# Side-chain variations in a minibinder for ribosomal protein bL9

The target is the large ribosomal subunit protein bL9 from Pseudomonadota.

Target sequence: MQVILLENIHGLGQMGEEVAVKSGFGRNYLIPEGKALYATKDAKAKFEAQRAELEAKLAEARKEAEDFAKKFEEVSITLVRQSSETGQLFGSVKPQNIVDALAAKSIEIKRQNVQIGEPIKLVGEYEIKIVLHSDVTTSVKLNVERQSTVAIEA

Starting binder: SRFERELRELLRRMYRSDPDVAHLPAIYRIREMAKSPELAERRIREVREAKGDEERFVSTYTRIILEAMQ

A model of the two together, with the target as the first chain:
Amino acid sequence: MQVILLENIHGLGQMGEEVAVKSGFGRNYLIPEGKALYATKDAKAKFEAQRAELEAKLAEARKEAEDFAKKFEEVSITLVRQSSETGQLFGSVKPQNIVDALAAKSIEIKRQNVQIGEPIKLVGEYEIKIVLHSDVTTSVKLNVERQSTVAIEA
Amino acid sequence: SRFERELRELLRRMYRSDPDVAHLPAIYRIREMAKSPELAERRIREVREAKGDEERFVSTYTRIILEAMQ
Repeated sequence: MQVILLENIHGLGQMGEEVAVKSGFGRNYLIPEGKALYATKDAKAKFEAQRAELEAKLAEARKEAEDFAKKFEEVSITLVRQSSETGQLFGSVKPQNIVDALAAKSIEIKRQNVQIGEPIKLVGEYEIKIVLHSDVTTSVKLNVERQSTVAIEA
Repeated sequence: SRFERELRELLRRMYRSDPDVAHLPAIYRIREMAKSPELAERRIREVREAKGDEERFVSTYTRIILEAMQ
């Protein structure tokens, strides 16, 4: 009998693959256990239509993320932080610092969107990766500047 | 959100159309989205446990898709 696999099965095939199996194995194990379904013409047509609908819905979300990413073009943010005379920050730059700085520029993102690879512990210029979608990434320029001790108020 | 609401309605329509077939596109997508085989297997188990339960199917798939998009 012909079945469509709902998971990878060693020695048989991968998920989504149509395979021939002994009817006892299909009817008494694969189908009842939810590991496969009958490979009818109707089932195959429904699968392809539903897959296309799901992918289209996900593409809409990706497009929205891509359109939002355009707001980050040529964006630069500045953080003024306490540091040593050599430029060593007393604490590393946190993702929330980036979120707050972008919010001041009317760009709203979540902390989880910000990816800081290596800890930022020195004054300088950095490029901060912003992940808006699994497949949509952008970046912003970050300037970390030394705070003047004369300008500091408690 | 609008996307979440529309995704739930799509998944519900798919399930009502053919409950058995509705699992196939989502299982396929879960495997593509997973960062590890262990995570994919765990998510697929959760989805299989929703067999025969429309609301559990819709809620589980919606959550997994939203988590993978972050």

Nothing here is measured experimentally; structures and binding effects alike are computational predictions.

## Round 1: arginine 2 to glutamine

Arg2, in the binder's first helix, forms a salt bridge with target Glu64. With glutamine in its place, the predicted interface becomes neither stronger nor weaker. Gln2 makes no lasting contact, which suggests that the bridge contributes little. The starting design remains the reference, the best design so far.

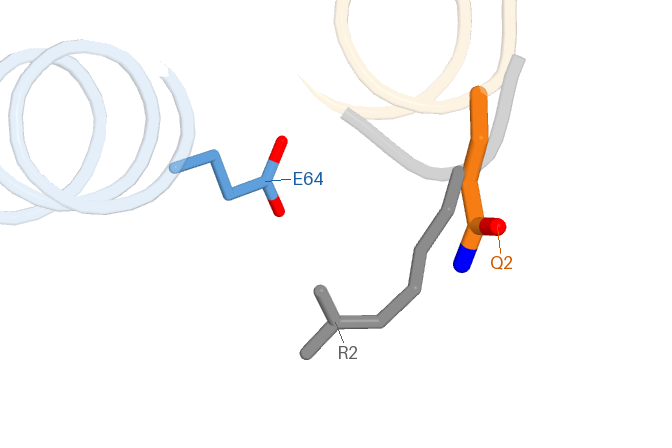
Arginine 2 to glutamine, with the old side chain in gray, the new one in orange and target Glu64 in blue. Here and below, any dashes link polar atoms that lie close in one sampled model; the text goes by what most predictions agree on, which may be fewer bonds.

## Round 2: methionine 14 to histidine and serine 17 to alanine

In helix 1, Met14 lies against target Gln50 and forms a backbone hydrogen bond to it, while Ser17 grazes target Lys46 and Gln50. Under the two mutations, predicted binding is better, and both enter the reference.

His14 keeps methionine's contacts and adds a hydrogen bond to target Glu53; Ala17 stays peripheral. Binder Tyr61 gains contact with target Leu54, while binder Leu24 loses target Ile4. The new bond may help, as may alanine's preference for helices, but this round cannot separate them.

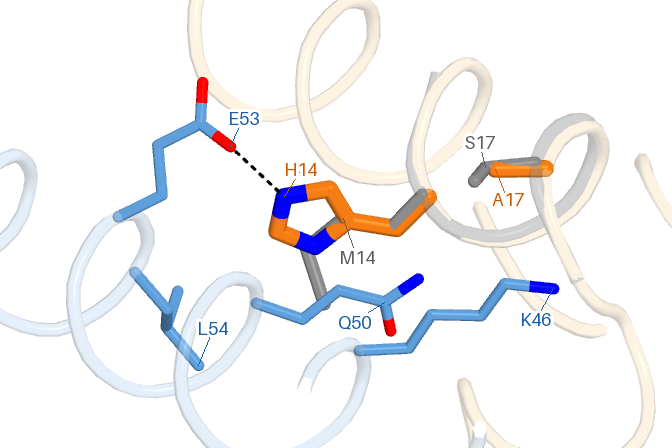
Methionine 14 to histidine and serine 17 to alanine, with target Lys46, Gln50, Glu53 and Leu54.

## Round 3: leucine 7 to valine and leucine 24 to arginine

Leu7 in helix 1 brushes target Leu54 and Lys57, and Leu24 in helix 2 rests on target Leu6 and Phe47. Against the reference, the pair is predicted to make a far poorer binder. No reliable binding arrangement emerges. Placing a charge among hydrophobic residues is a plausible cause, though valine could also weaken helix 1.

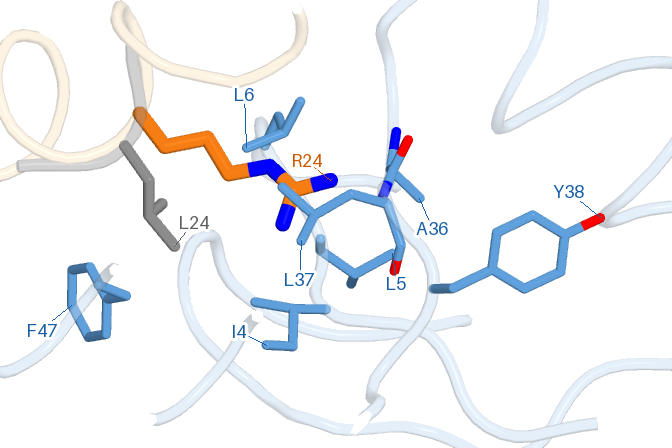
Leucine 24 to arginine, overlaid on the reference pose near target Ile4, Leu6, Leu37 and Phe47.

## Round 4: alanine 22 to glutamate

Ala22 in helix 2 only just reaches target Gln50. With glutamate here, the interface is expected to become much weaker. The binder cannot be placed with confidence, so contacts offer no explanation; there may be too little room for a longer, charged side chain.

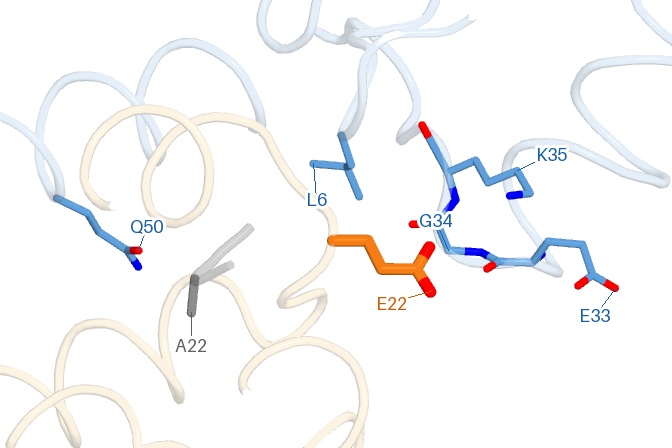
Alanine 22 to glutamate, overlaid on the reference pose near target Leu6, Glu33, Lys35 and Gln50.

## Round 5: alanine 17 to histidine

Binder Ala17 sits at the fringe of target Lys46 and Gln50. Under this mutation, computed binding is far worse. The geometry of the complex becomes uncertain, perhaps because a bulky ring fits badly where helix 1 approaches the target.

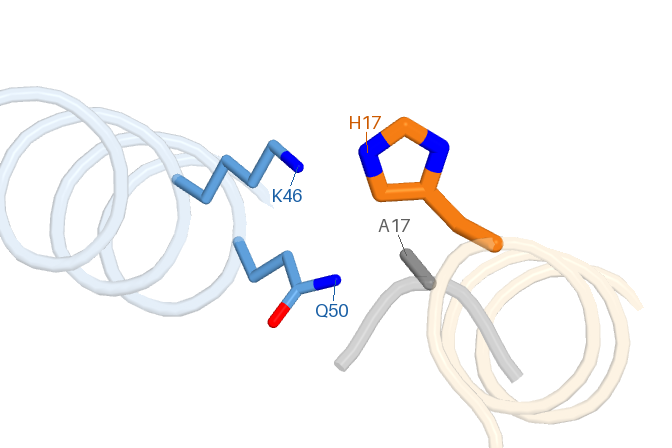
Alanine 17 to histidine beside target Lys46 and Gln50.

## Round 6: valine 21 to alanine and arginine 29 to proline

In helix 2, Val21 covers target Lys46 and Phe47, while Arg29 pairs with target Glu55 and leans on target Leu58. The mutations are predicted to leave a much poorer binder than the reference, without a dependable pose. Alanine offers less hydrophobic surface, and proline removes a charge and tends to break helices. Either could be responsible.

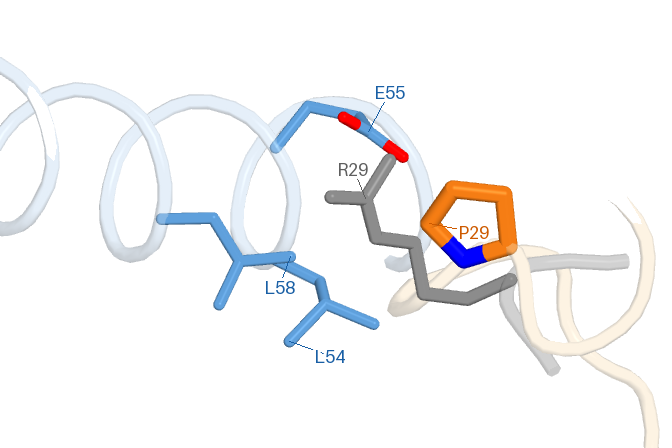
Arginine 29 to proline, overlaid on the reference pose near target Leu54, Glu55 and Leu58.

## Round 7: glutamate 32 to histidine

Glu32 in helix 2 lies near another negative charge, target Glu55. With histidine, the modelled interface is about as strong as before, and the reference stands.

His32 removes the like-charge pairing but finds no steady partner. Binder Met69 gains contact with target His133, while binder Tyr28 loses target Gly16 and binder Arg48 loses its salt bridge to target Glu7. These changes may cancel, or each may be minor.

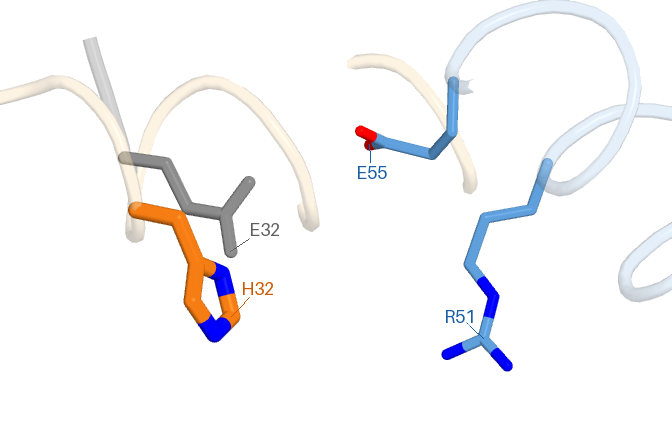
Glutamate 32 to histidine, with target Arg51 and Glu55.

## Round 8: methionine 69 to glutamine

Met69 in helix 4 lightly touches target Leu58, Ala61, His133 and Ser134. Under the change to glutamine, predicted binding is far worse. No trustworthy pose remains. This spot may prefer a nonpolar side chain, although such faint contacts do not explain the size of the loss.

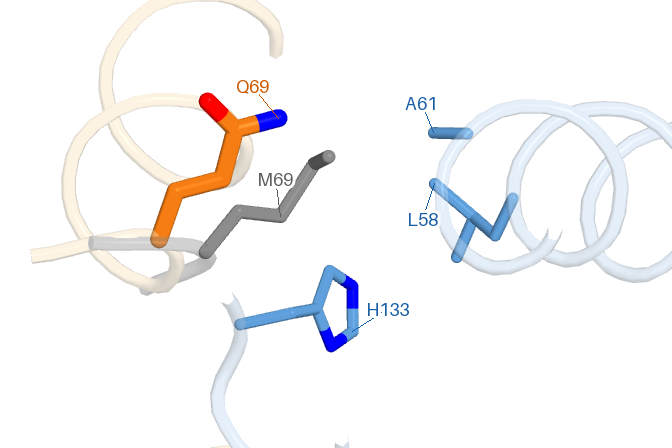
Methionine 69 to glutamine, overlaid on the reference pose near target Leu58, Ala61 and His133.

## Round 9: proline 25 to leucine

Pro25 in helix 2 sits against target Phe47, Gln50 and Arg51. Against the reference, leucine is predicted to give a better binder, and it is carried forward.

Leu25 touches the same residues. Elsewhere, binder Glu32 no longer crowds target Glu55, while binder Arg29 and Tyr61 lose contact with target Leu58 and Leu54, respectively. Replacing proline may steady the helix by restoring a backbone hydrogen-bond donor, and a larger side chain may fill the site better.

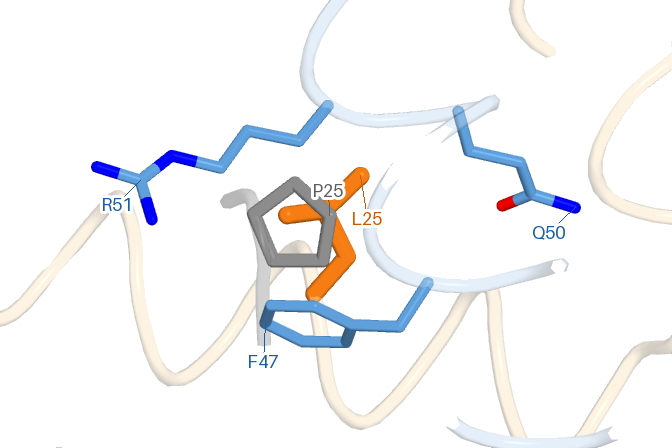
Proline 25 to leucine, with target Phe47, Gln50 and Arg51.

## Round 10: leucine 25 to histidine

Binder Leu25 now occupies the site at target Phe47, Gln50 and Arg51. With histidine, the interface is expected to become neither stronger nor weaker, so leucine stays.

His25 exchanges target Gln50 for Leu54. Binder Ile27 and Ile65 reach target Leu6 and Leu54, respectively, and binder Glu32 again approaches target Glu55. This tolerance suggests that size, or freedom from proline, matters more here than hydrophobicity.

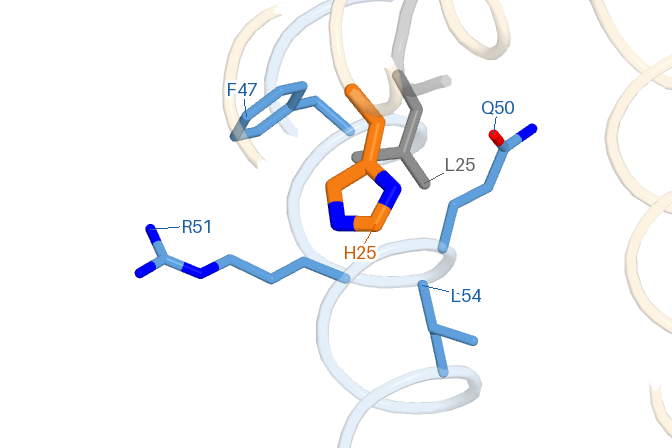
Leucine 25 to histidine, with target Phe47, Gln50, Arg51 and Leu54.

## Round 11: arginine 2 to histidine

Binder Arg2 still pairs with target Glu64. Under this mutation, predicted binding is essentially unaffected, and arginine is retained. His2 has no stable partner, again implying that the salt bridge is dispensable.

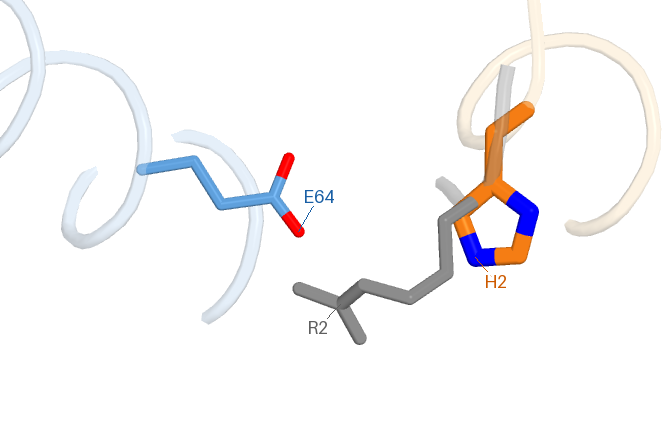
Arginine 2 to histidine near target Glu64.

## Round 12: valine 47 to isoleucine

Val47 in binder helix 3 has no persistent target contact. Isoleucine is predicted to leave the binder about equal to the reference, and is not adopted. Ile47 also stays clear of the target, which probably explains the indifference. The bridge from binder Arg2 to target Glu64 lapses without evident cost.

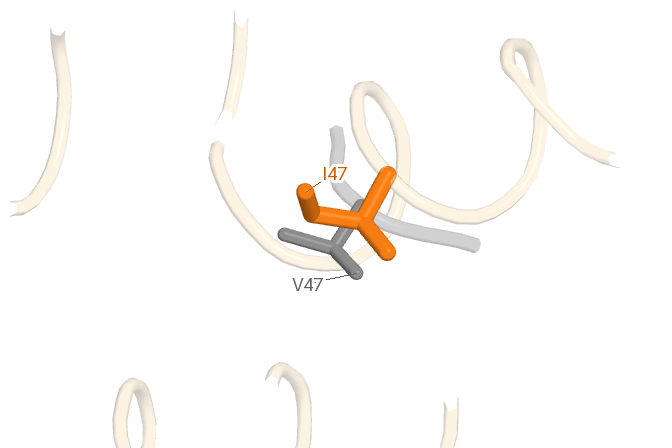
Valine 47 to isoleucine, with no target residue near enough to draw.

## Round 13: leucine 10 to tyrosine and leucine 24 to tyrosine

Leu10 in helix 1 nestles among target Glu53, Leu54 and Lys57, and binder Leu24 now contacts target Leu6 and Leu37. With both tyrosines, the predicted interface becomes much weaker.

The rings keep those neighbors, and Tyr10 adds a hydrogen bond to the backbone of target Gln50. However, binder Glu6 loses its salt bridge to target Lys57, and binder His14 its backbone hydrogen bond to target Gln50. Extra bulk at either position may disturb the seating of helix 1.

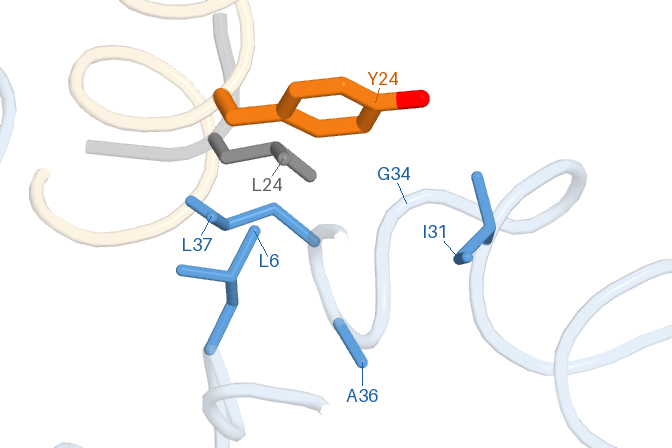
Leucine 24 to tyrosine, with target Leu6, Ile31, Gly34, Ala36 and Leu37.

## Round 14: alanine 17 to aspartate

Binder Ala17 makes glancing contact with target Lys46 and Gln50. With aspartate, computed binding is about the same, and alanine stays. Asp17 remains marginal, forming no salt bridge with the lysine, and binder Arg2 loses its bridge to target Glu64. Taken with round 5, this suggests that the position tolerates a compact charge better than a ring.

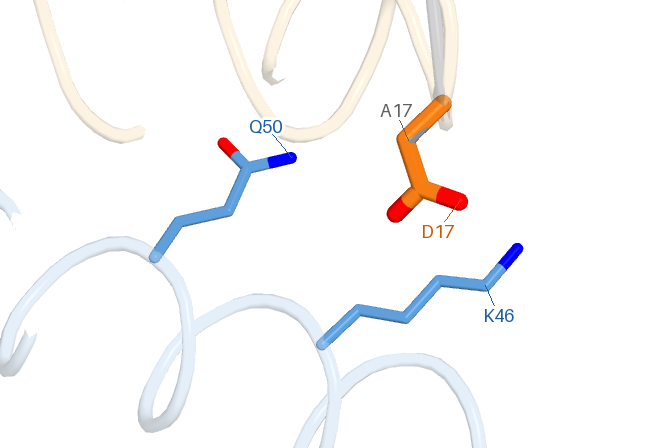
Alanine 17 to aspartate beside target Lys46 and Gln50.

## Round 15: histidine 14 to methionine and alanine 17 to aspartate

Binder His14 hydrogen-bonds to target Gln50 and Glu53, while binder Ala17 skirts target Lys46 and Gln50. Against the reference, the pair is predicted to leave an essentially unchanged binder, and neither mutation is kept.

Met14 retains the Gln50 contacts and trades the bond to target Glu53 for packing against that residue and target Leu54. Asp17 stays peripheral. Since aspartate alone is neutral, methionine's packing appears to serve as well as histidine's hydrogen bond in this setting.

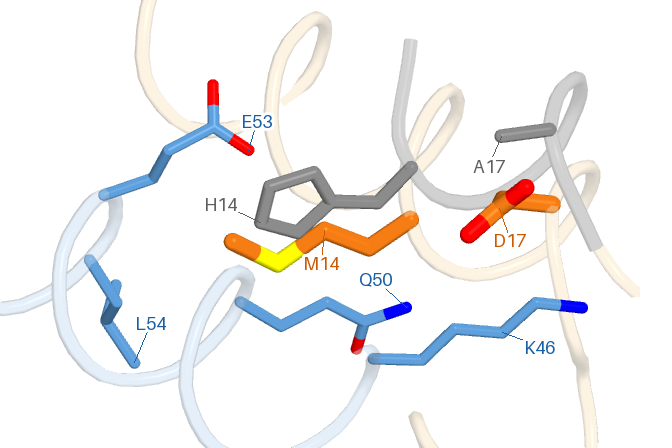
Histidine 14 to methionine and alanine 17 to aspartate, with target Lys46, Gln50, Glu53 and Leu54.

## Round 16: histidine 23 to leucine

His23 in helix 2 makes no sustained contact with the target. With leucine, the interface is predicted to become stronger, and this variant becomes the reference.

Leu23 settles against target Leu6, as do binder Asp20 and Ile27, while binder Leu25 reaches target Leu54. The gain probably comes from shielding more of the target's hydrophobic surface from water.

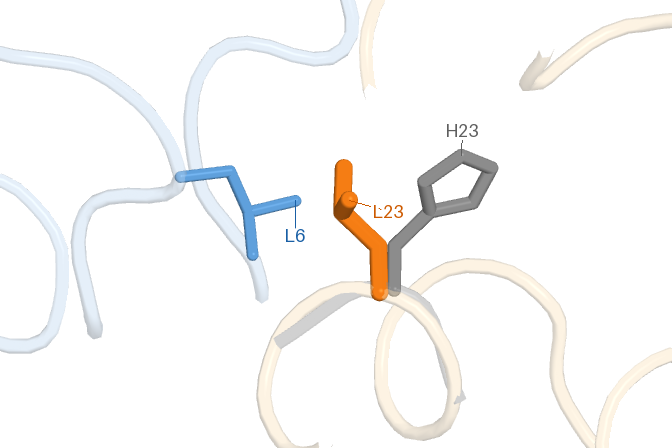
Histidine 23 to leucine near target Leu6, with the old binder overlaid on the new pose.

## Round 17: isoleucine 27 to alanine and arginine 48 to leucine

Ile27 in helix 2 spans target Leu6 and Met15, and Arg48 in helix 3 lies against target Glu7. Under these mutations, predicted binding is worse, so the reference holds.

Ala27 reaches only target Met15, and Leu48 merely grazes target Leu6, which binder Leu23 no longer covers. Binder Tyr28 exchanges its hydrogen bond to the backbone of target Gly16 for bonding and packing with target Arg51. Uncovering Leu6 is a likely cost, though neither mutation is tested alone.

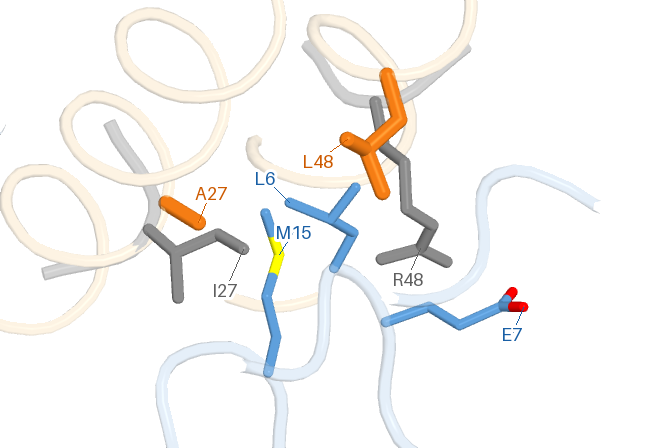
Isoleucine 27 to alanine and arginine 48 to leucine, with target Leu6, Glu7 and Met15.

## The resulting design

The best design is that of round 16, predicted to bind far better than the start. It carries methionine 14 to histidine, serine 17 to alanine, histidine 23 to leucine and proline 25 to leucine.

Final binder: SRFERELRELLRRHYRADPDVALLLAIYRIREMAKSPELAERRIREVREAKGDEERFVSTYTRIILEAMQ

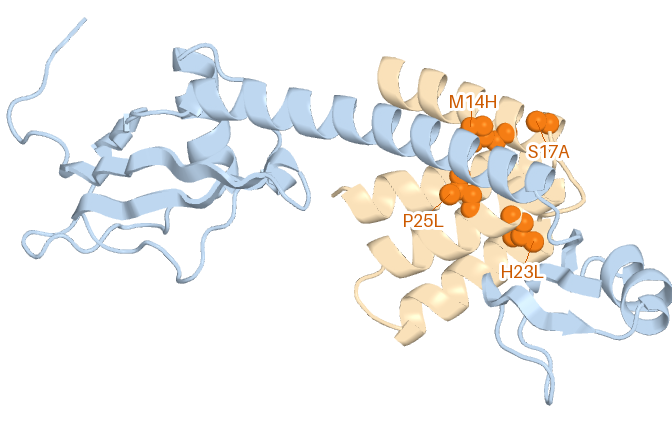
The whole final complex, with the target in pale blue, the binder in pale orange and the mutated side chains as orange spheres.

## What the target asks of a binder

The predictions favor aliphatic side chains along binder helix 2. Leu23, Leu24 and Ile27 gather around target Leu6, while binder Val21, Leu24 and Leu25 join Tyr28 over target Phe47. Position 25 does better with leucine than proline, and accepts histidine.

Helix 1 follows the target from Gln50 to Lys57, with leucine at binder position 10, histidine or methionine at 14, and a compact residue at 17. Binder Ala22 and Met69 are best preserved despite their sparse contacts. Binder Glu6, Asp18, Arg29 and Glu32 form salt bridges with target Lys57, Lys46, Glu55 and Arg51, respectively, though the worth of each bridge is not isolated. The one from binder Arg2 appears optional.

The predictions disfavor histidine at 17, glutamate at 22 and glutamine at 69. Paired mutations also caution, less specifically, against tyrosines at 10 and 24, valine at 7 with arginine at 24, alanine at 21 with proline at 29, and alanine at 27 with leucine at 48.